Engineer: The target is a bacterial Gfo/Idh/MocA-like oxidoreductase N-terminal domain-containing protein: MKVGLIGAGLQARRRARTLNGAELAMIAAANWDEAKLLADEVGCEATANWEEVVERADVEVVIVCTPPHLHAPISIAAMRAGKHVLCEKPLARVPEEAEEIVDVARETKMKLKCGFNLRHHRAIRQAREWLEQGAIGDLGFIR

The starting nanobody, numbered sequentially along its chain, is: DVQLQASGGGSVQAGGSLRLSCVASQNILNFISNGWYRQVPGSQRERVALIVGNFPLYAGSVEGRFTISRDNAKNSIYLQMNNLKPEDSAVYYCRAFRKNIYWGQGTQVTVSS

This is the structural model for those sequences.
């Protein structure tokens, strides 16, 4: 099971450090230097282009830690590419975008979780549980 | 398979406009993303504009000047490029993604000072 991380801000750095590089396949951030530094710290690949994370066949779960205006396009692309999504809160910047994200989760049957406080190991535990269930996705929000 | 045919490149003076077109051989609504990339010699292709569902995204260097759009009836993706600058000179490629990545042929854009 491989995880992609999109974003390199404070929350992304916290997630990456708790994931252990063995399960993290790629880190994307618009700032290449930030992506590279974090990826080197955890022992995975880096990219400036979040699409590369979504396009990888071996990535099964995507963690979205970008500014909110990117949550909808990235989450929608990931779910349509067959990925489960863990998205930092807020799910979207406006309700209409959030509704579209939720509709795509239903359409694709991919799992979608939104959280404002993802604790250590939470992303990996959630992803492992989803894969062990092998189930049609459930829509969920954390808080 | 999927074929993408790009057109609309050319030469223009700085401040001018061009409109790139990309016609797909299949329904463009079947793709996860459609976009435009550009490449200058010696560099990797860089994303210029992308559309995912109803969400257009732009590189910071072109935001406010370029507009990506689509015409579903014509299976076409467009890039309207306004207020062109010499640093916009590149070969422009259209790209579609579903399970595989599909590239169109390049179309040269040259912006003179």
């Amino acid at each position: 099971m491989k995880v992609g991380l999109i974003g390199a801000g404070l929350q992304a750095r916290r997630r990456a450090r708790t994931l252990n590089g063995a399960e993290l396949a790629m880190i994307a951030a618009a700032n290449w230097d930030e992506a590279k530094l974090l990826a080197d710290e955890v022992g995975c690949e880096a990219t400036a282009n979040w699409e590369e994370v979504v396009e990888r066949a071996d990535v099964e779960v995507v963690i979205v830690c970008t500014p909110p205006h990117l949550h909808a396009p990235i989450s929608i692309a990931a779910m349509r590419a067959g990925k489960h999504v863990l998205c930092e809160k807020p799910l979207a910047r406006v309700p209409e975008e959030a509704e579209e994200i939720v509709d795509v989760a239903r359409e694709t049957k991919m799992k979608l979780k939104c959280g404002f406080n993802l604790r250590h190991h939470r992303a990996i535990r959630q992803a492992r549980e989803w894969l062990e269930q092998g189930a049609i996705g459930d829509l969920g929000f954390i808080r | 398979d999927v074929q993408l045919q790009a057109s609309g490149g050319g030469s223009v003076q700085a401040g001018g406009s061009l409109r790139l077109s990309c016609v797909a051989s299949q329904n463009i609504l079947n793709f996860i993303s459609n976009g435009w990339y550009r490449q200058v010699p010696g560099s990797q292709r860089e994303r210029v504009a992308l559309i995912v569902g109803n969400f257009p995204l732009y590189a910071g260097s072109v935001e406010g000047r370029f507009t990506i759009s689509r015409d579903n009836a014509k299976n076409s993706i467009y890039l309207q490029m306004n207020n062109l600058k010499p640093e916009d000179s590149a070969v422009y490629y259209c790209r579609a993604f579903r399970k595989n990545i599909y590239w169109g042929q390049g179309t040269q854009v040259t912006v003179s000072s």

Analyst: Every structure and effect here is a computational prediction about the interface, not a measurement.

Engineer: What does I101->V do in the binder's CDR3?

Analyst: It is predicted to boost binding, so this candidate becomes the current lead. Valine, a carbon smaller, still rests against target E55. Binder F97 gains contact with target V54, while binder L50 loses touch with target E51. Trimming the side chain may let its neighbors settle differently.

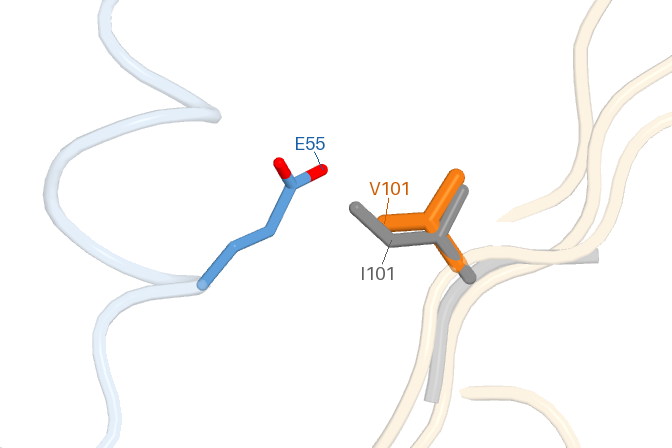
Binder I101->V beside target E55, with the old side chain gray, the new one orange and target residues blue. Throughout, dashed lines are the polar contacts of just the one model drawn; the text follows the consensus of the predictions, so the two can differ.

Engineer: What about G53->S + N54->D in CDR2, together with R95->Y in CDR3?

Analyst: That candidate is far less likely to bind, by the model, and has no reliable pose. Binder G53 and N54 only graze target R80 and E100, respectively, but binder R95 forms a salt bridge with target E55. Tyrosine gives up that charge pairing, and aspartate could repel target E100, though neither effect is isolated.

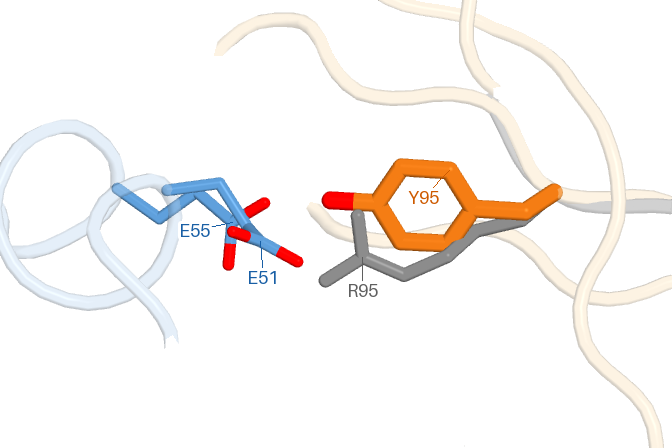
Binder R95->Y near target E51 and E55, with the variant overlaid on the earlier pose.

Engineer: How does V52->L + L57->Y + F97->N fare?

Analyst: It is predicted to diminish binding sharply, leaving no trustworthy placement. In the current lead's CDR2, V52 sits against target P73, I76 and A77, and L57 against target W50, L70 and P73. CDR3's F97 covers target V54, E55 and A81. Adding bulk or polarity at these largely nonpolar contacts could spoil the fit.

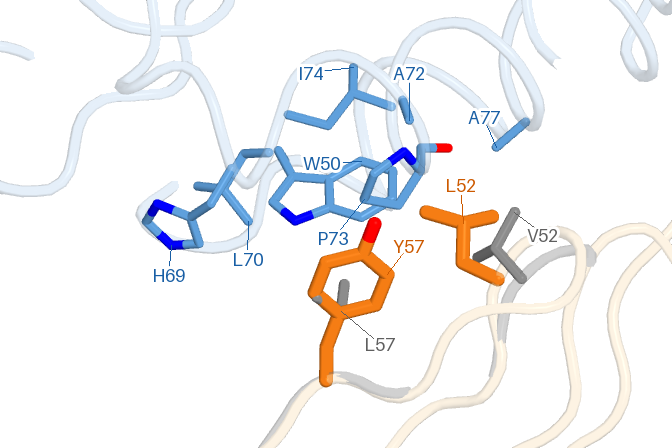
Binder V52->L + L57->Y overlaid on the earlier pose, near target W50, L70, P73 and A77.

Engineer: And I32->Y in CDR1, combined with F55->Y + R95->N?

Analyst: The combination is predicted to be severely damaging, and no convincing complex emerges. Binder I32 normally lies against target A77, R80 and A81, where tyrosine may be too large. CDR2's F55 spans target A72, P73, I76, E97 and E100, and would gain only a hydroxyl. Asparagine cannot replace binder R95's salt bridge. The blame can't be divided among them.

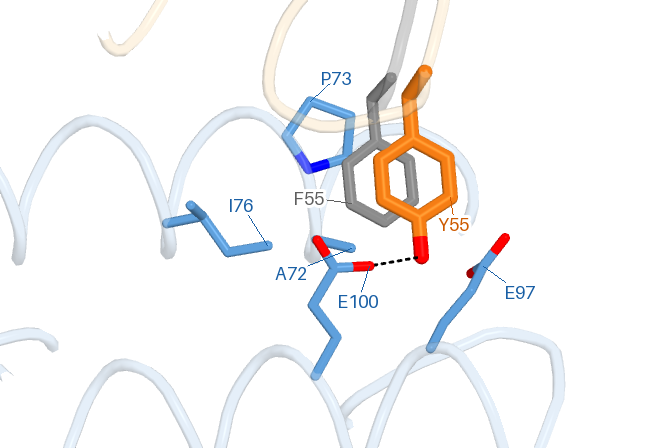
Binder F55->Y among target A72, P73, I76, E97 and E100.

Engineer: What happens with L50->F + V52->I, both in CDR2?

Analyst: Predicted binding drops steeply. Phenylalanine keeps leucine's contact with target W50, and isoleucine keeps valine's partners while also reaching that tryptophan. However, binder L57 loses target W50, and binder F97 loses target V54. The extra bulk may be displacing neighboring side chains.

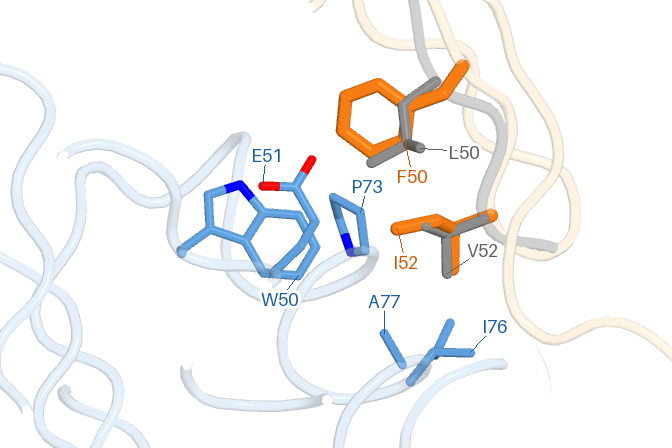
Binder L50->F + V52->I beside target W50, E51, P73, I76 and A77.

Engineer: What does V52->L do alone?

Analyst: By the model, it makes the binder much less likely to bind, with no dependable pose. Valine nestles against target P73, I76 and A77 on a helix. Leucine is also hydrophobic but reaches farther, so the space probably suits a short side chain. This substitution could by itself account for the earlier triple that contains it.

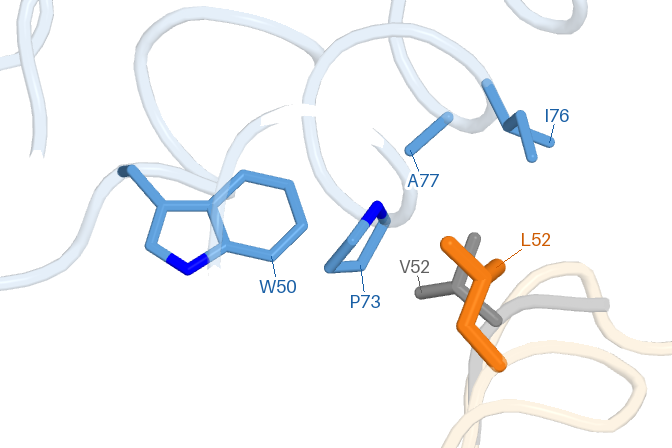
Binder V52->L near target W50, P73, I76 and A77.

Engineer: Suppose the only substitution is F97->S.

Analyst: That is predicted to diminish binding. Serine hydrogen-bonds to target E55, but gives up the ring's packing against target V54, E55 and A81. A small polar contact apparently doesn't repay the loss of that broad surface.

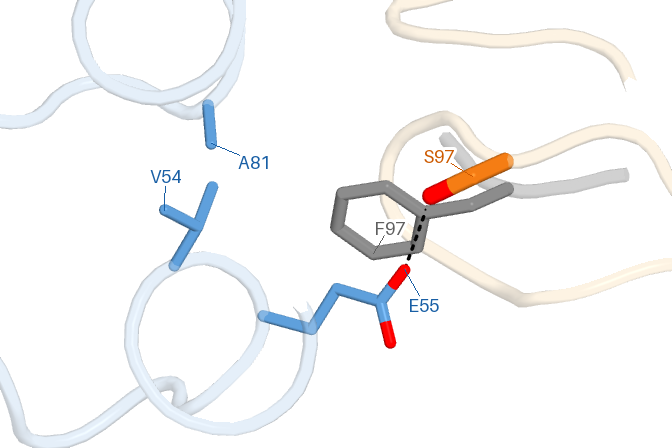
Binder F97->S beside target V54, E55 and A81.

Engineer: Where does G53->L + L57->F + F97->Y leave the binder?

Analyst: Far less likely to bind, by the model, and docked differently. Binder residue 53 moves from the edge of target R80 to target V102 and I142. Binder residue 57 leaves the patch around target W50 for V94, P95 and A98, and the new tyrosine meets target E99. With the pose changed, these contacts say little about each substitution's fit at the original site.

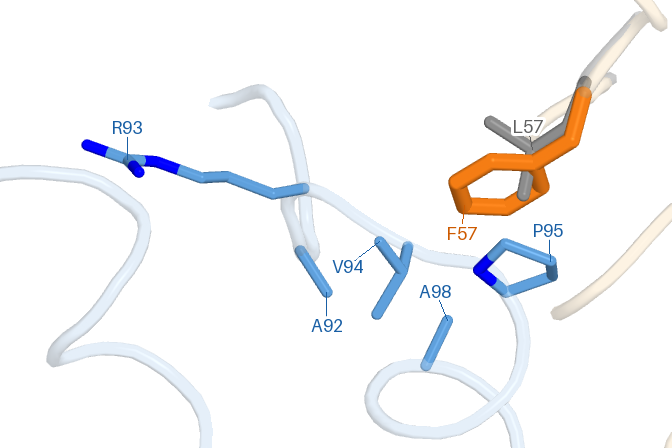
Binder L57->F near target V94, P95 and A98, with the old binder overlaid on the new pose.

Engineer: What is the prediction for G53->F + R95->T?

Analyst: It is heavily damaging in the model, which finds no credible pose. A bulky ring replaces the binder glycine next to target R80, and threonine removes the positive charge facing target E55. Either could be responsible, although losing binder R95 is a recurring feature of candidates that don't settle.

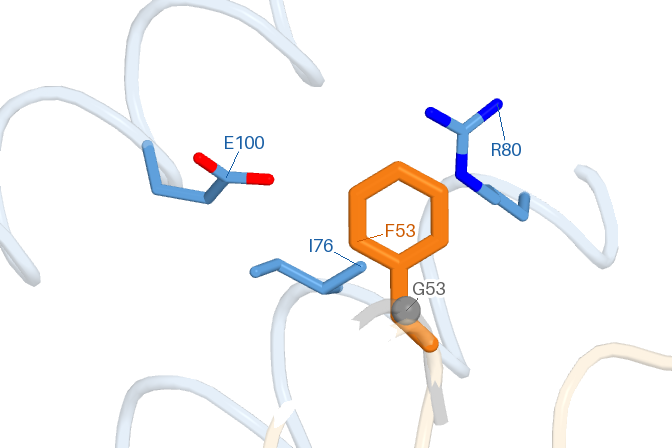
Binder G53->F near target I76, R80 and E100.

Engineer: How about G53->N + F97->W?

Analyst: The pair is predicted to be tolerated, with essentially no change, so the current lead stays. Asparagine hydrogen-bonds to target R80 and E100, where glycine hardly makes contact, and tryptophan keeps phenylalanine's partners. Binder R98 also comes close to target R80, and repulsion between them may offset the new bonds.

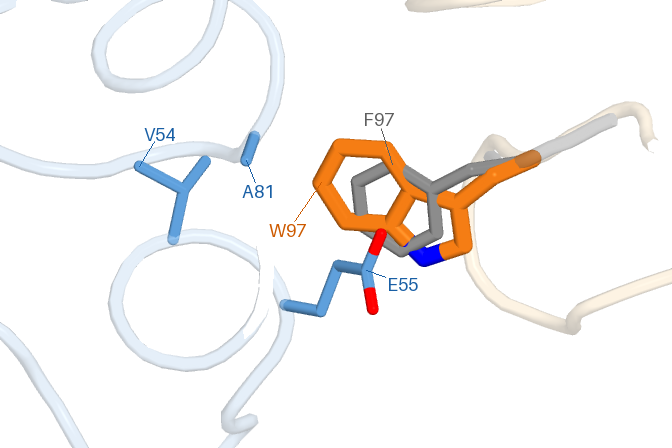
Binder F97->W beside target V54, E55 and A81.

Engineer: What comes of G53->D + F55->Y?

Analyst: This candidate is more likely to bind, by the model, and becomes the current lead. Aspartate turns glycine's glancing contact with target R80 into a salt bridge. Tyrosine retains the ring's packing and adds a hydrogen bond to target E100, although binder F97 slips off target V54. Both substitutions complement charged groups bordering the hydrophobic patch, so either or both may help.

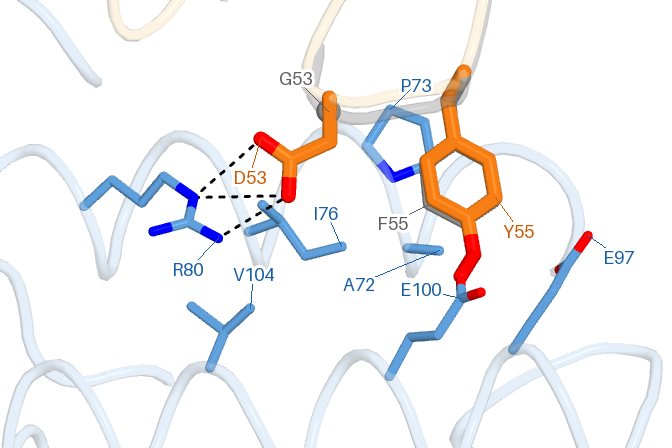
Binder G53->D + F55->Y with target A72, P73, I76, R80, E97 and E100.

Engineer: On that background, what does V101->H do?

Analyst: It is predicted to be very damaging. Valine rests on target E55, whereas histidine only brushes N49 in a target loop. The binder's framework loses Y37's hydrogen bond and R47's packing, both to target E51, and binder R95 loses its salt bridge. The polar ring seems to unseat this whole side of the interface.

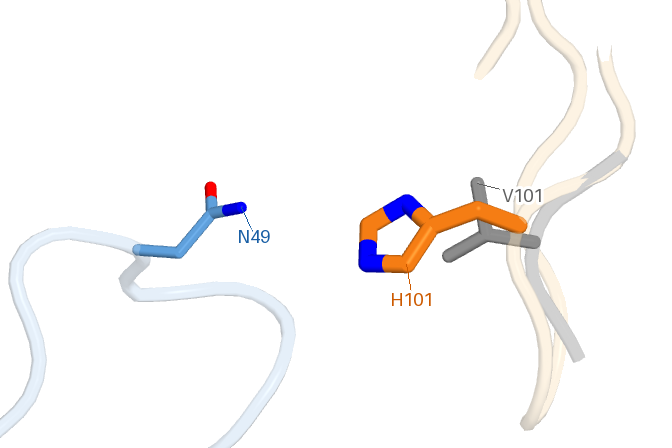
Binder V101->H near target N49, with the old binder overlaid on the new pose.

Engineer: And L50->P + Y55->F + V101->P?

Analyst: Together they are predicted to diminish binding greatly. Binder residue 50 loses target W50, and residue 101 leaves target E55, scarcely reaching N49. Phenylalanine keeps tyrosine's packing but not its hydrogen bond. Binder Y37 and R47 let go of target E51, and binder D53 ends up near the like-charged target E100. The prolines may distort the backbone, but their share is uncertain.

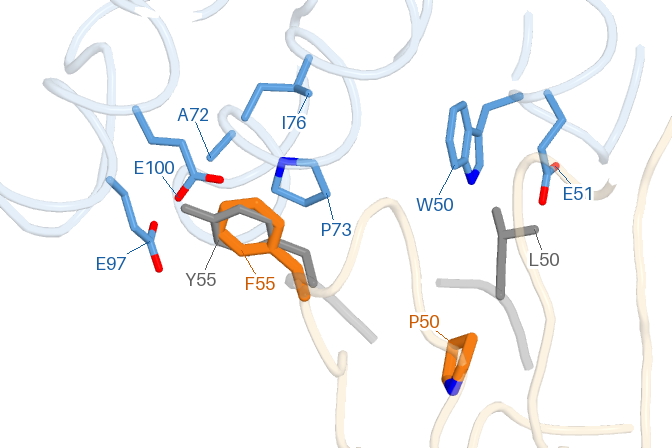
Binder L50->P + Y55->F with target W50, E51, P73, I76 and E100.

Engineer: How does Y55->F + R95->A + F97->W compare?

Analyst: The model makes it much less likely to bind and cannot place it reliably. The substitutions remove the hydroxyl bonded to target E100, delete the salt bridge to target E55 and enlarge the ring on target A81. Binder F55 and W97 appear together in an earlier, tolerated candidate, which makes the missing arginine the likeliest cause.

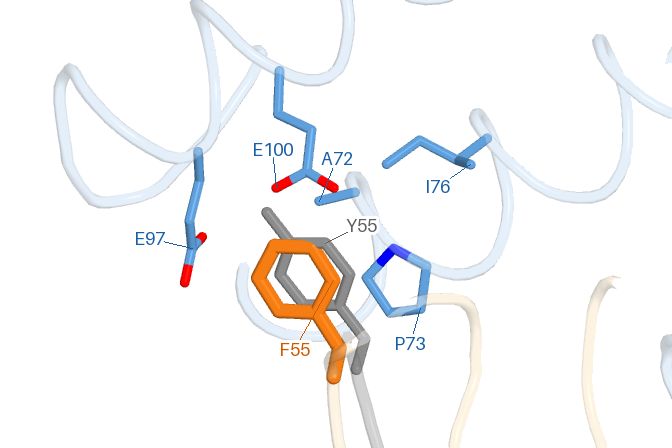
Binder Y55->F among target A72, P73, I76, E97 and E100.

Engineer: What about S33->I in CDR1, with N54->R + P56->L in CDR2?

Analyst: That set is predicted to be advantageous and becomes the current lead. None of the replaced residues has a consistent target contact. Now isoleucine lies against target E51 and A77, and arginine runs alongside target E100 and forms a salt bridge with it, while leucine stays unengaged. Binder D53 gains packing on target I76 and R80, and binder R47 loses its packing on target E51 but still pairs with its charge. The added surface and charge pairing plausibly help, though no substitution is isolated.

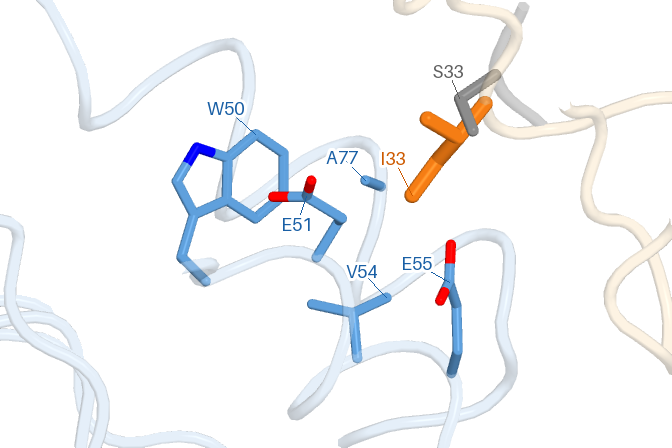
Binder S33->I near target W50, E51, V54, E55 and A77.

Engineer: Which design is best overall?

Analyst: The one carrying S33->I + G53->D + N54->R + F55->Y + P56->L + I101->V. It has a confidently modelled interface and is predicted to be far more likely to bind than the start.

Its sequence is: DVQLQASGGGSVQAGGSLRLSCVASQNILNFIINGWYRQVPGSQRERVALIVDRYLLYAGSVEGRFTISRDNAKNSIYLQMNNLKPEDSAVYYCRAFRKNVYWGQGTQVTVSS

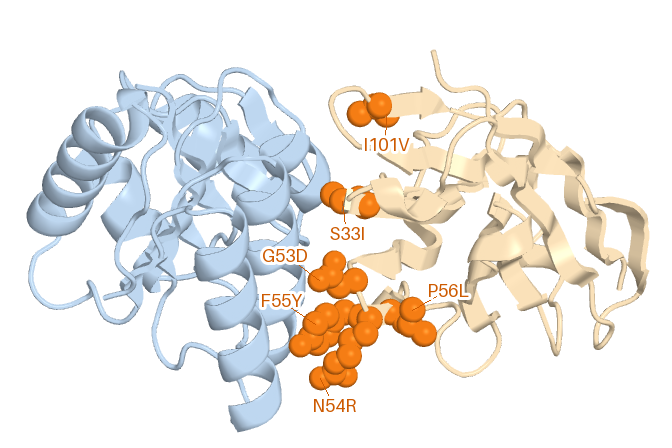
The final complex, with the target pale blue, the binder pale orange and side chains that differ from the start as orange spheres.

Engineer: So what does this target want from a binder?

Analyst: The predictions favor a closely fitted hydrophobic center with complementary charges around it. Binder I32, I33, L50, V52 and L57 cover the largely helical surface around target W50, P73, I76 and A77, with valine preferred to leucine at 52. Aromatic rings suit binder positions 55 and 97, and a small aliphatic side chain suits 101.

At the rim, the favored design pairs binder D53 with target R80, binder R54 and Y55 with target E100, binder Y37 and R47 with target E51, and binder R95 with target E55. Every candidate lacking that last arginine loses its pose, though always with other substitutions present.

The predictions argue against extra bulk at binder 52, serine at 97 and histidine at 101. Less certainly, they also disfavor large hydrophobic groups at 53 and prolines at 50 and 101.